Engineer: A tryptophan sits on one strand of this site, among aliphatic, aromatic and acidic side chains. What are the two proteins?

Analyst: The target is a phage protein from Bacteroidales, possibly just one domain, and the binder is a nanobody. The structures and the direction of every binding change are computed, and no measurement confirms them.

Engineer: Here is the target sequence: MEEKKFNVQKRCEEIHAQYGTSEMANYRIQLMCDKIENRAFEAGRKSVLESIPELKWKDEDRRGDEENYIEESYSLTPFGDYSILKWYTPTDITLYFNGEHFKSGITSVQQAKQEANEDYKKRIKQVLGL

And the starting nanobody: EVQLVESGGGLVQPGGSLRLSCTTSTSLSSIVRVGWYRQAPGKQRELVASISSEGKIYYADSMKGRFTISRDNARNTVFLEMNNLTTEDTAVYYCNAYTFNPLGRLEEYWGQGTQVTVSS

The two are predicted to dock like this:
Amino acid sequence: MEEKKFNVQKRCEEIHAQYGTSEMANYRIQLMCDKIENRAFEAGRKSVLESIPELKWKDEDRRGDEENYIEESYSLTPFGDYSILKWYTPTDITLYFNGEHFKSGITSVQQAKQEANEDYKKRIKQVLGL
Amino acid sequence: EVQLVESGGGLVQPGGSLRLSCTTSTSLSSIVRVGWYRQAPGKQRELVASISSEGKIYYADSMKGRFTISRDNARNTVFLEMNNLTTEDTAVYYCNAYTFNPLGRLEEYWGQGTQVTVSS
């Protein structure tokens, strides 16, 4: 139990160090801690994976200038932040994770959100050893 | 904070060329997108060209074929080569950059601008 949870605990520590005592860091730490300490959780790893809710997104219209219209969507997770930028000059939709490029040339914001959901589930599988 | 420093502006005759530079205070590879804008007297600021961290390039239709944007990550510099300049290209040229802050939110930064004057 504790050996499998060392990677999760290390990730919690990394998130806290990256964001400090901000509301964002507290949210991420609370989310991870709520998932860590349940003996039944270790025995039911597959059922927990099937129950993982989709990422929640905050969508905002961001603009630097009148001609540079940008739609920003973001989702906070214990593993880091997903960000989706939709540019309009020209149309370009790109998915980022922790500010790093993840995938470009995406056809819609909804497709980008699906890509992020798939990556999120993959990261949970890795933490659980599945 | 990202700082942007433009250079290369000046006075040039019609038909001439100039090369503008925008040097970033942070690694250019971590900047999502760098753009060149211009604003002529009495006109709205307009996007001239942009280049993303992945090399995706945009040119405004009116600049197509005369202007070239490029990047040099080793020098943290984005260039705008302007050829066959006319008096209509007279404007203040601004460098603009987007990057993510530590909270994962997109932030925008502007340079101070560099004057380009095309006159006989």

Numbering runs sequentially along each chain, with no antibody scheme. In the binder's CDR3, Y98 rests on the target's I70 and that tryptophan, W87, while F100 lies against the target's S83, L85, Y96 and G99. Would Y98T with F100I tighten or loosen the predicted grip?

Analyst: Loosen it greatly, leaving no reliable pose. Two short, branched side chains probably cannot cover the surface the rings did, though their separate costs are unknown.

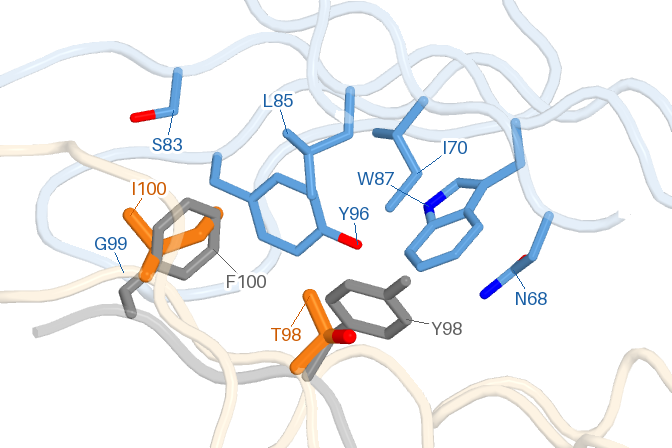
Y98T and F100I near target I70, L85, W87 and Y96, with old side chains gray, new ones orange and target residues blue. These views use one predicted model apiece and draw its polar contacts as dashes; the description keeps to bonds found in a majority of the models.

Engineer: Binder L106, also in CDR3, touches target I70 and L85, and its backbone hydrogen-bonds to R62 and E72. Would L106I bind any differently?

Analyst: Yes, more strongly in the prediction, so it becomes the baseline. Isoleucine keeps both hydrophobic contacts and adds one with E72, while the backbone bond to R62 moves to R63. Branching nearer the backbone may suit the fit against these strands.

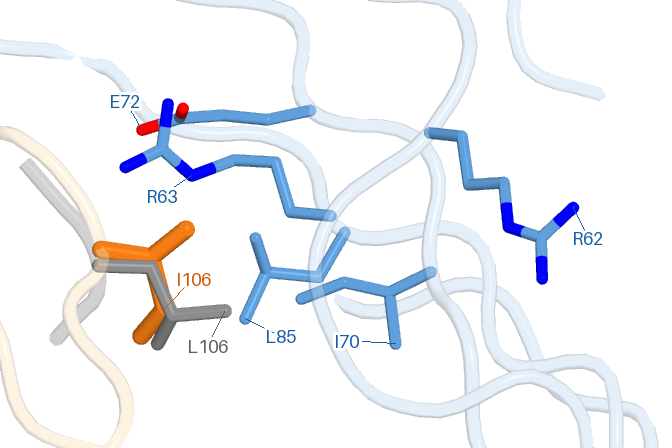
L106I beside target R62, R63, I70, E72 and L85.

Engineer: Binder V32 in CDR1 now touches target W87 and Y96, and E108 in CDR3 touches G64. What's the likely effect of V32T with E108D?

Analyst: Likely a loss in binding. T32 keeps only Y96, and D108 just grazes R62 and N68. Either a hydroxyl beside aromatic rings or the shorter acid could be responsible.

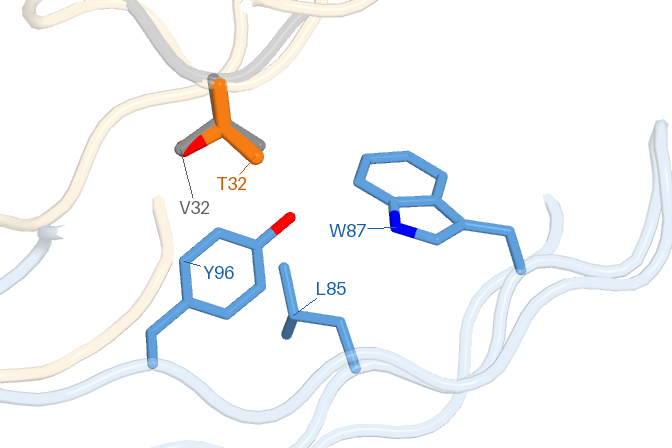
V32T beside target L85, W87 and Y96.

Engineer: Binder R105 in CDR3 forms salt bridges with target E60 and E72, and both lies against and hydrogen-bonds to Y74. I106 touches I70, E72 and L85. Does R105K with the reversion I106L weaken or strengthen the association?

Analyst: It is predicted to weaken it greatly. Lysine keeps E60 and the Y74 contact but loses the E72 bridge and the hydrogen bond, and leucine gives up its side-chain contact with E72. Lysine's single amine probably cannot serve as many partners as arginine's guanidinium.

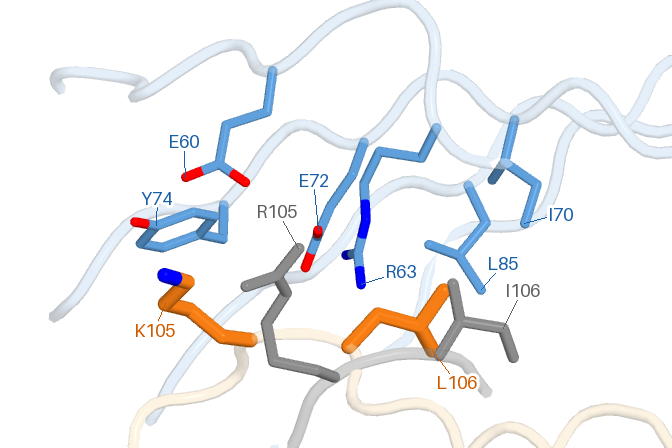
R105K and I106L among target E60, I70, E72, Y74 and L85.

Engineer: Would R105Q alone, replacing that same partner of target E60, E72 and Y74, tighten or loosen the grip?

Analyst: Loosen it sharply, by the prediction, and no dependable pose emerges. Glutamine is shorter and neutral, which suggests that reach and charge matter beside these glutamates.

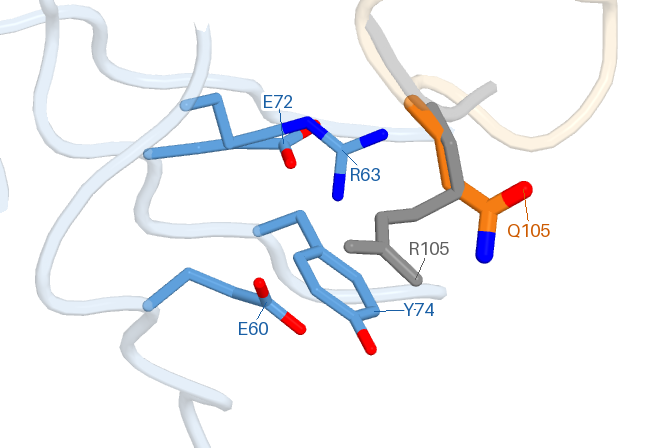
R105Q, laid onto the earlier pose, near target E60, E72 and Y74.

Engineer: Binder R33 in CDR1 lies on target W87 and hydrogen-bonds to the T89 backbone. K56 in CDR2 pairs with D92, F100 covers the patch around target Y96, and G104 in CDR3 makes a backbone bond to S83. Would R33L, K56L, F100N and G104L together change binding?

Analyst: Yes, the expected binding is far weaker, and the binder cannot be placed with confidence. Two charges and a ring go at once, so no single mutation can be blamed.

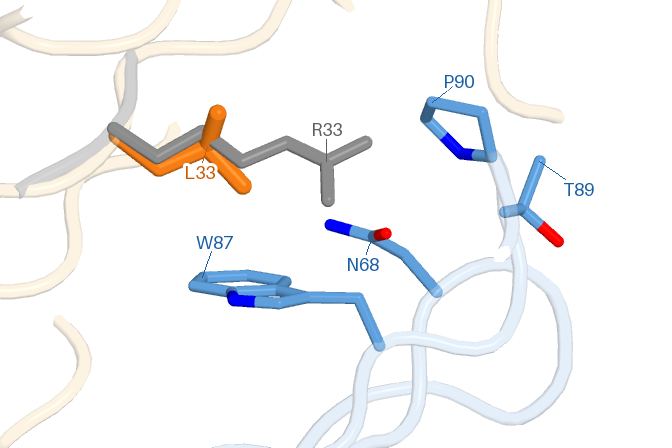
R33L, laid onto the earlier pose, near target W87, T89 and P90.

Engineer: Binder R33 and Y98 both touch target W87, and Y98 also meets I70 and hydrogen-bonds to the N68 backbone. What's the likely effect of R33L with Y98N?

Analyst: Likely a large loss. L33 only skims W87, T89 and P90, and the new asparagine keeps just I70. Contacts shift elsewhere too, with binder I106 leaving I70. Uncovering the tryptophan from both sides is a plausible cause.

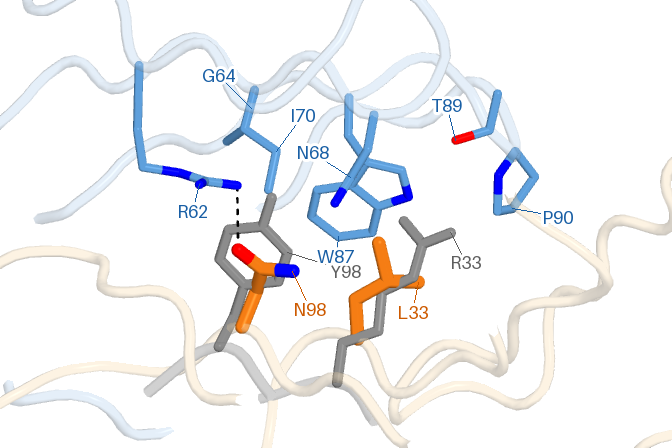
R33L and Y98N around target N68, I70, W87 and T89.

Engineer: Does R33M alone, at that contact with target W87 and T89, weaken or strengthen the association?

Analyst: It weakens the modelled association. Methionine still lies on W87 but makes no bond to T89. Hydrophobic contact alone seems insufficient, since arginine also offers hydrogen-bond donors and a positive charge that can interact with the ring.

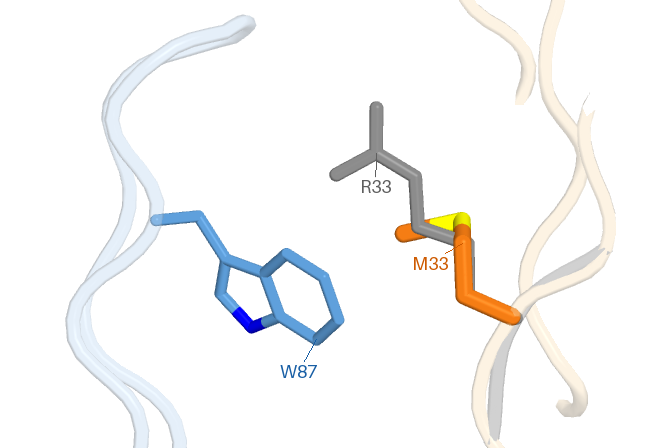
R33M beside target W87, with the old binder laid onto the new pose.

Engineer: Would R33Q with Y98T, again changing both binder residues flanking target W87, tighten or loosen the grip?

Analyst: The prediction is a much looser grip, with no trustworthy pose. These smaller polar residues probably leave W87 poorly covered.

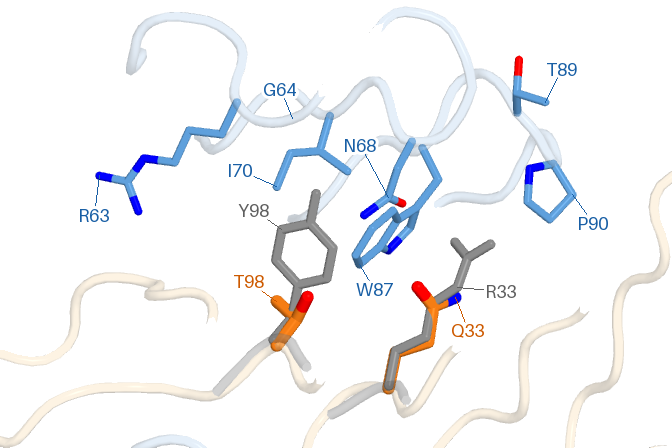
R33Q and Y98T near target N68, I70, W87 and T89.

Engineer: Binder Y98 still meets target N68, I70 and W87, and G104 bonds to S83. Would Y98R with G104L bind differently from the baseline?

Analyst: Yes, more weakly, as modelled. Arginine retains W87 and the N68 bond but misses I70. L104 reaches the target's D81 and N98 but loses the S83 bond. Leucine may be a poor match for those polar neighbours, though the two effects are entangled.

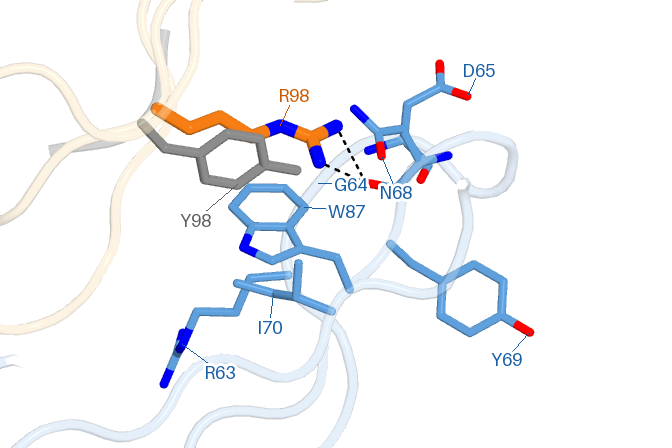
Y98R among target N68, I70 and W87.

Engineer: Binder N96, at the base of CDR3, only brushes target N68. What's the likely effect of N96Y?

Analyst: Likely a large loss, with no convincing pose. That faint contact doesn't explain it. A ring might crowd the interface or disturb the loop.

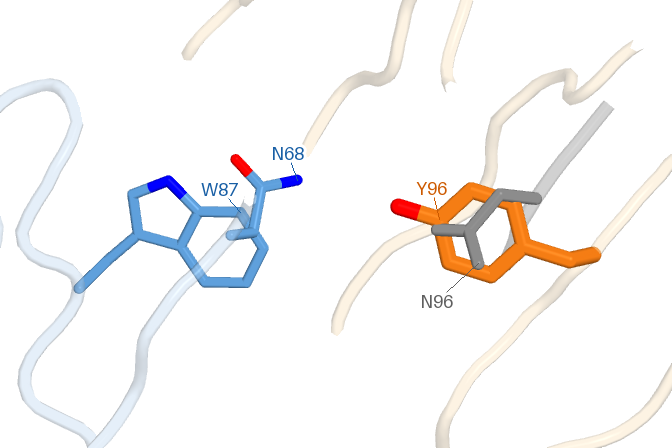
N96Y near target N68 and W87.

Engineer: Take binder Y98, against target N68, I70 and W87, and G104, bonded to S83. Does Y98H with G104N weaken or strengthen the association?

Analyst: It strengthens the predicted association, and both mutations join the baseline. Histidine keeps only W87. N104 preserves the S83 bond, touches the target's D81 and N98, and hydrogen-bonds to D81. An amide plausibly suits that polar spot, but neither mutation is tested alone.

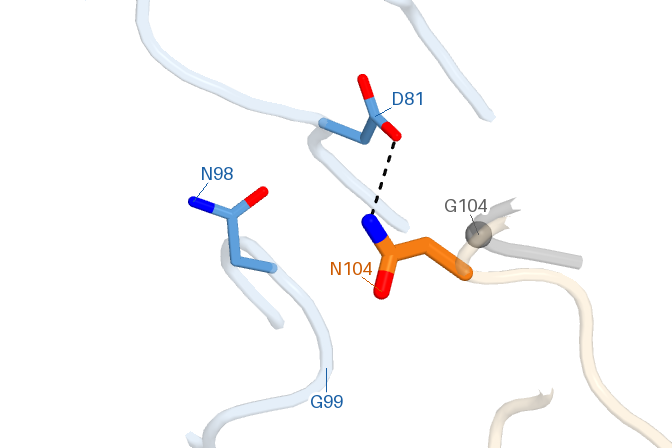
G104N beside target D81, N98 and G99.

Engineer: Binder R105 still engages target E60, E72 and Y74, now close to the like-charged R62. Would R105P tighten or loosen the grip?

Analyst: The modelled grip is far looser, and the pose becomes uncertain. Proline cannot form the salt bridges, and it may also distort the backbone beside binder I106.

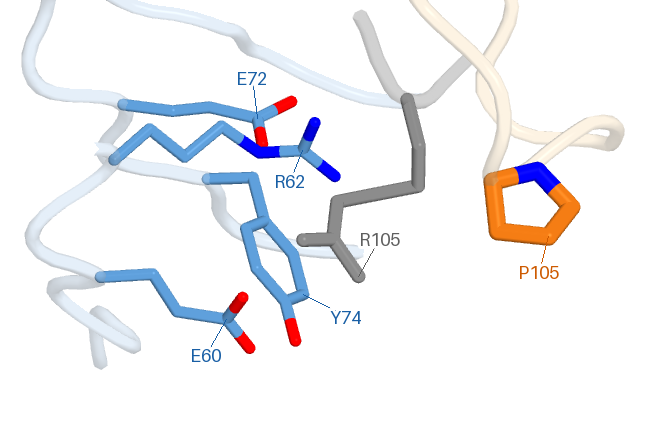
R105P, laid onto the earlier pose, near target E60, R62, E72 and Y74.

Engineer: Binder H98 touches target W87, N104 bonds to D81 and S83, R105 pairs with E60 and E72, and I106 meets R62, E72 and L85. Would H98L, N104P, R105K and I106L together change binding?

Analyst: Yes, it is predicted to be weaker. L98 keeps W87, and L106 meets I70 and L85. P104 trades its hydrogen bonds for contact with Y74, L76 and D81, and lysine again misses E72. The lost polar bonds may explain the drop, with new hydrophobic contacts perhaps cushioning it.

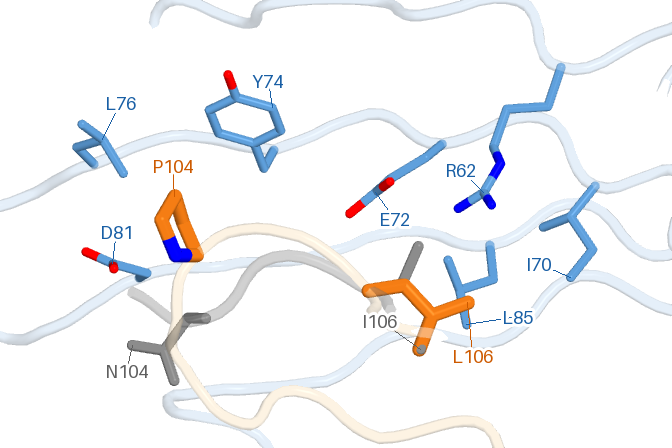
N104P and I106L among target I70, E72, Y74, L76, D81 and L85.

Engineer: With binder N104 bonded to target D81 and S83, and R105 to E60, E72 and Y74, what's the likely effect of N104Y with R105V?

Analyst: Likely a large loss. Tyrosine touches the target's D81, N98 and G99 and hydrogen-bonds to that N98, but asparagine's bonds are gone. Valine touches only R62. The missing salt bridges probably matter, as the other replacements of R105 suggest.

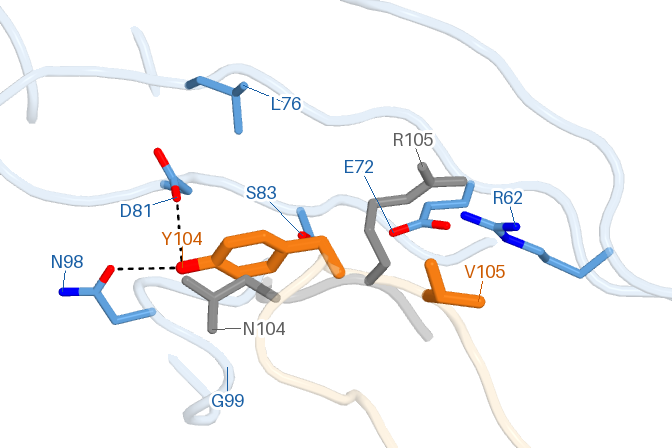
N104Y and R105V near target R62, E72, D81, N98 and G99.

Engineer: In the binder's CDR2, S50 grazes target P90, and Y58 lies against T89 and P90. In CDR3, H98 touches W87, and E108 hydrogen-bonds to N68. Does combining S50L, Y58N, H98F and E108V weaken or strengthen the association?

Analyst: It is computed to strengthen it, and all four enter the baseline. F98 spans N68, I70 and W87, V108 meets G64, N58 keeps P90, and L50 is only in light contact. Binder V32 regains W87, and framework residues Y37 and R45 settle against E67. Phenylalanine's broader hydrophobic coverage is a plausible contributor, but the credit is shared.

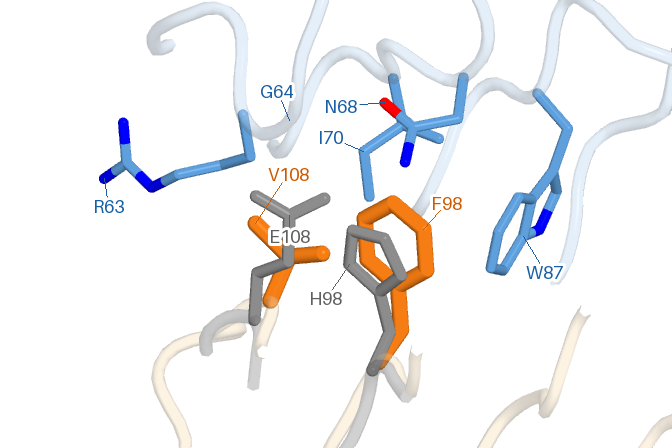
H98F and E108V near target G64, N68, I70 and W87.

Engineer: Binder N58 touches target P90, F98 spans N68, I70 and W87, L103 in CDR3 skims D81, and V108 meets G64. Would N58F, F98P, L103D and V108R together tighten or loosen the grip?

Analyst: Loosen it greatly, in the prediction, with no credible pose. Proline removes the ring from W87 and may distort the backbone, and aspartate could repel D81, but these causes cannot be separated.

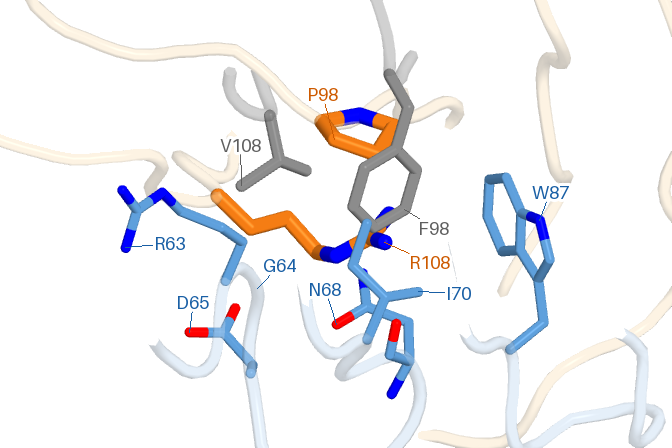
F98P and V108R, laid onto the earlier pose, near target G64, N68, I70 and W87.

Engineer: Binder N96 still has only a glancing contact with target N68. Would N96F bind differently from the baseline?

Analyst: Yes, far more weakly, as predicted, and no pose is reliable. Tyrosine had the same result, which points to ring bulk rather than the hydroxyl, though the contacts don't show why.

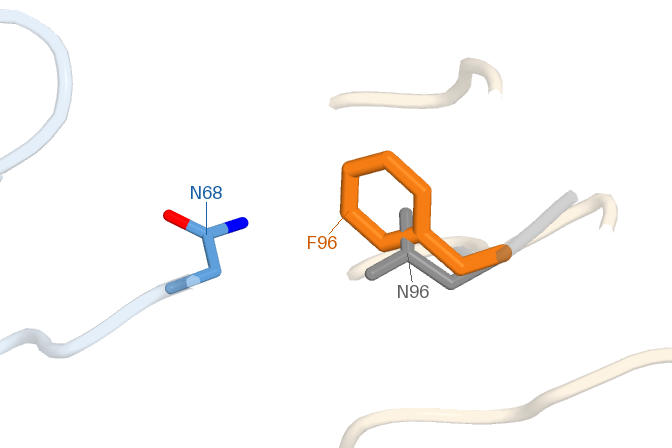
N96F near target N68.

Engineer: Which design comes out best overall?

Analyst: The one carrying S50L, Y58N, Y98F, G104N, L106I and E108V. Its predicted binding is far better than the starting nanobody's, and its modelled interface is confident.

Its sequence is: EVQLVESGGGLVQPGGSLRLSCTTSTSLSSIVRVGWYRQAPGKQRELVALISSEGKINYADSMKGRFTISRDNARNTVFLEMNNLTTEDTAVYYCNAFTFNPLNRIEVYWGQGTQVTVSS

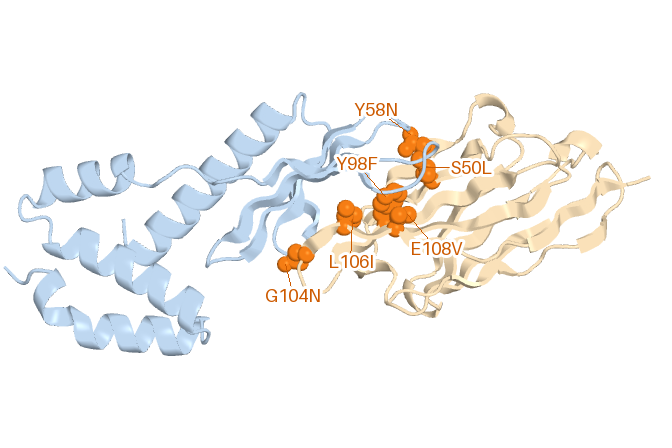
The whole final complex, with the target pale blue, the binder pale orange and side chains that differ from the start as orange spheres.

Engineer: So what does this target want from a binder?

Analyst: The predictions favor flanking target W87 with arginine at binder position 33, which also bonds to the T89 backbone, and a ring at 98, phenylalanine in the best design. They favor arginine at 105 against target E72 and Y74, and isoleucine at 106 over I70 and L85. Single mutations support the choices at 33, 105 and 106.

Other preferences rest on combined changes. They include asparagine at binder 104 for target D81 and S83, and keeping binder V32 and F100 against the target's Y96.

The predictions argue against removing the charge at binder 33 or 105, putting small polar residues or proline at 98, and placing an aromatic ring at binder 96, even though that position scarcely contacts the target.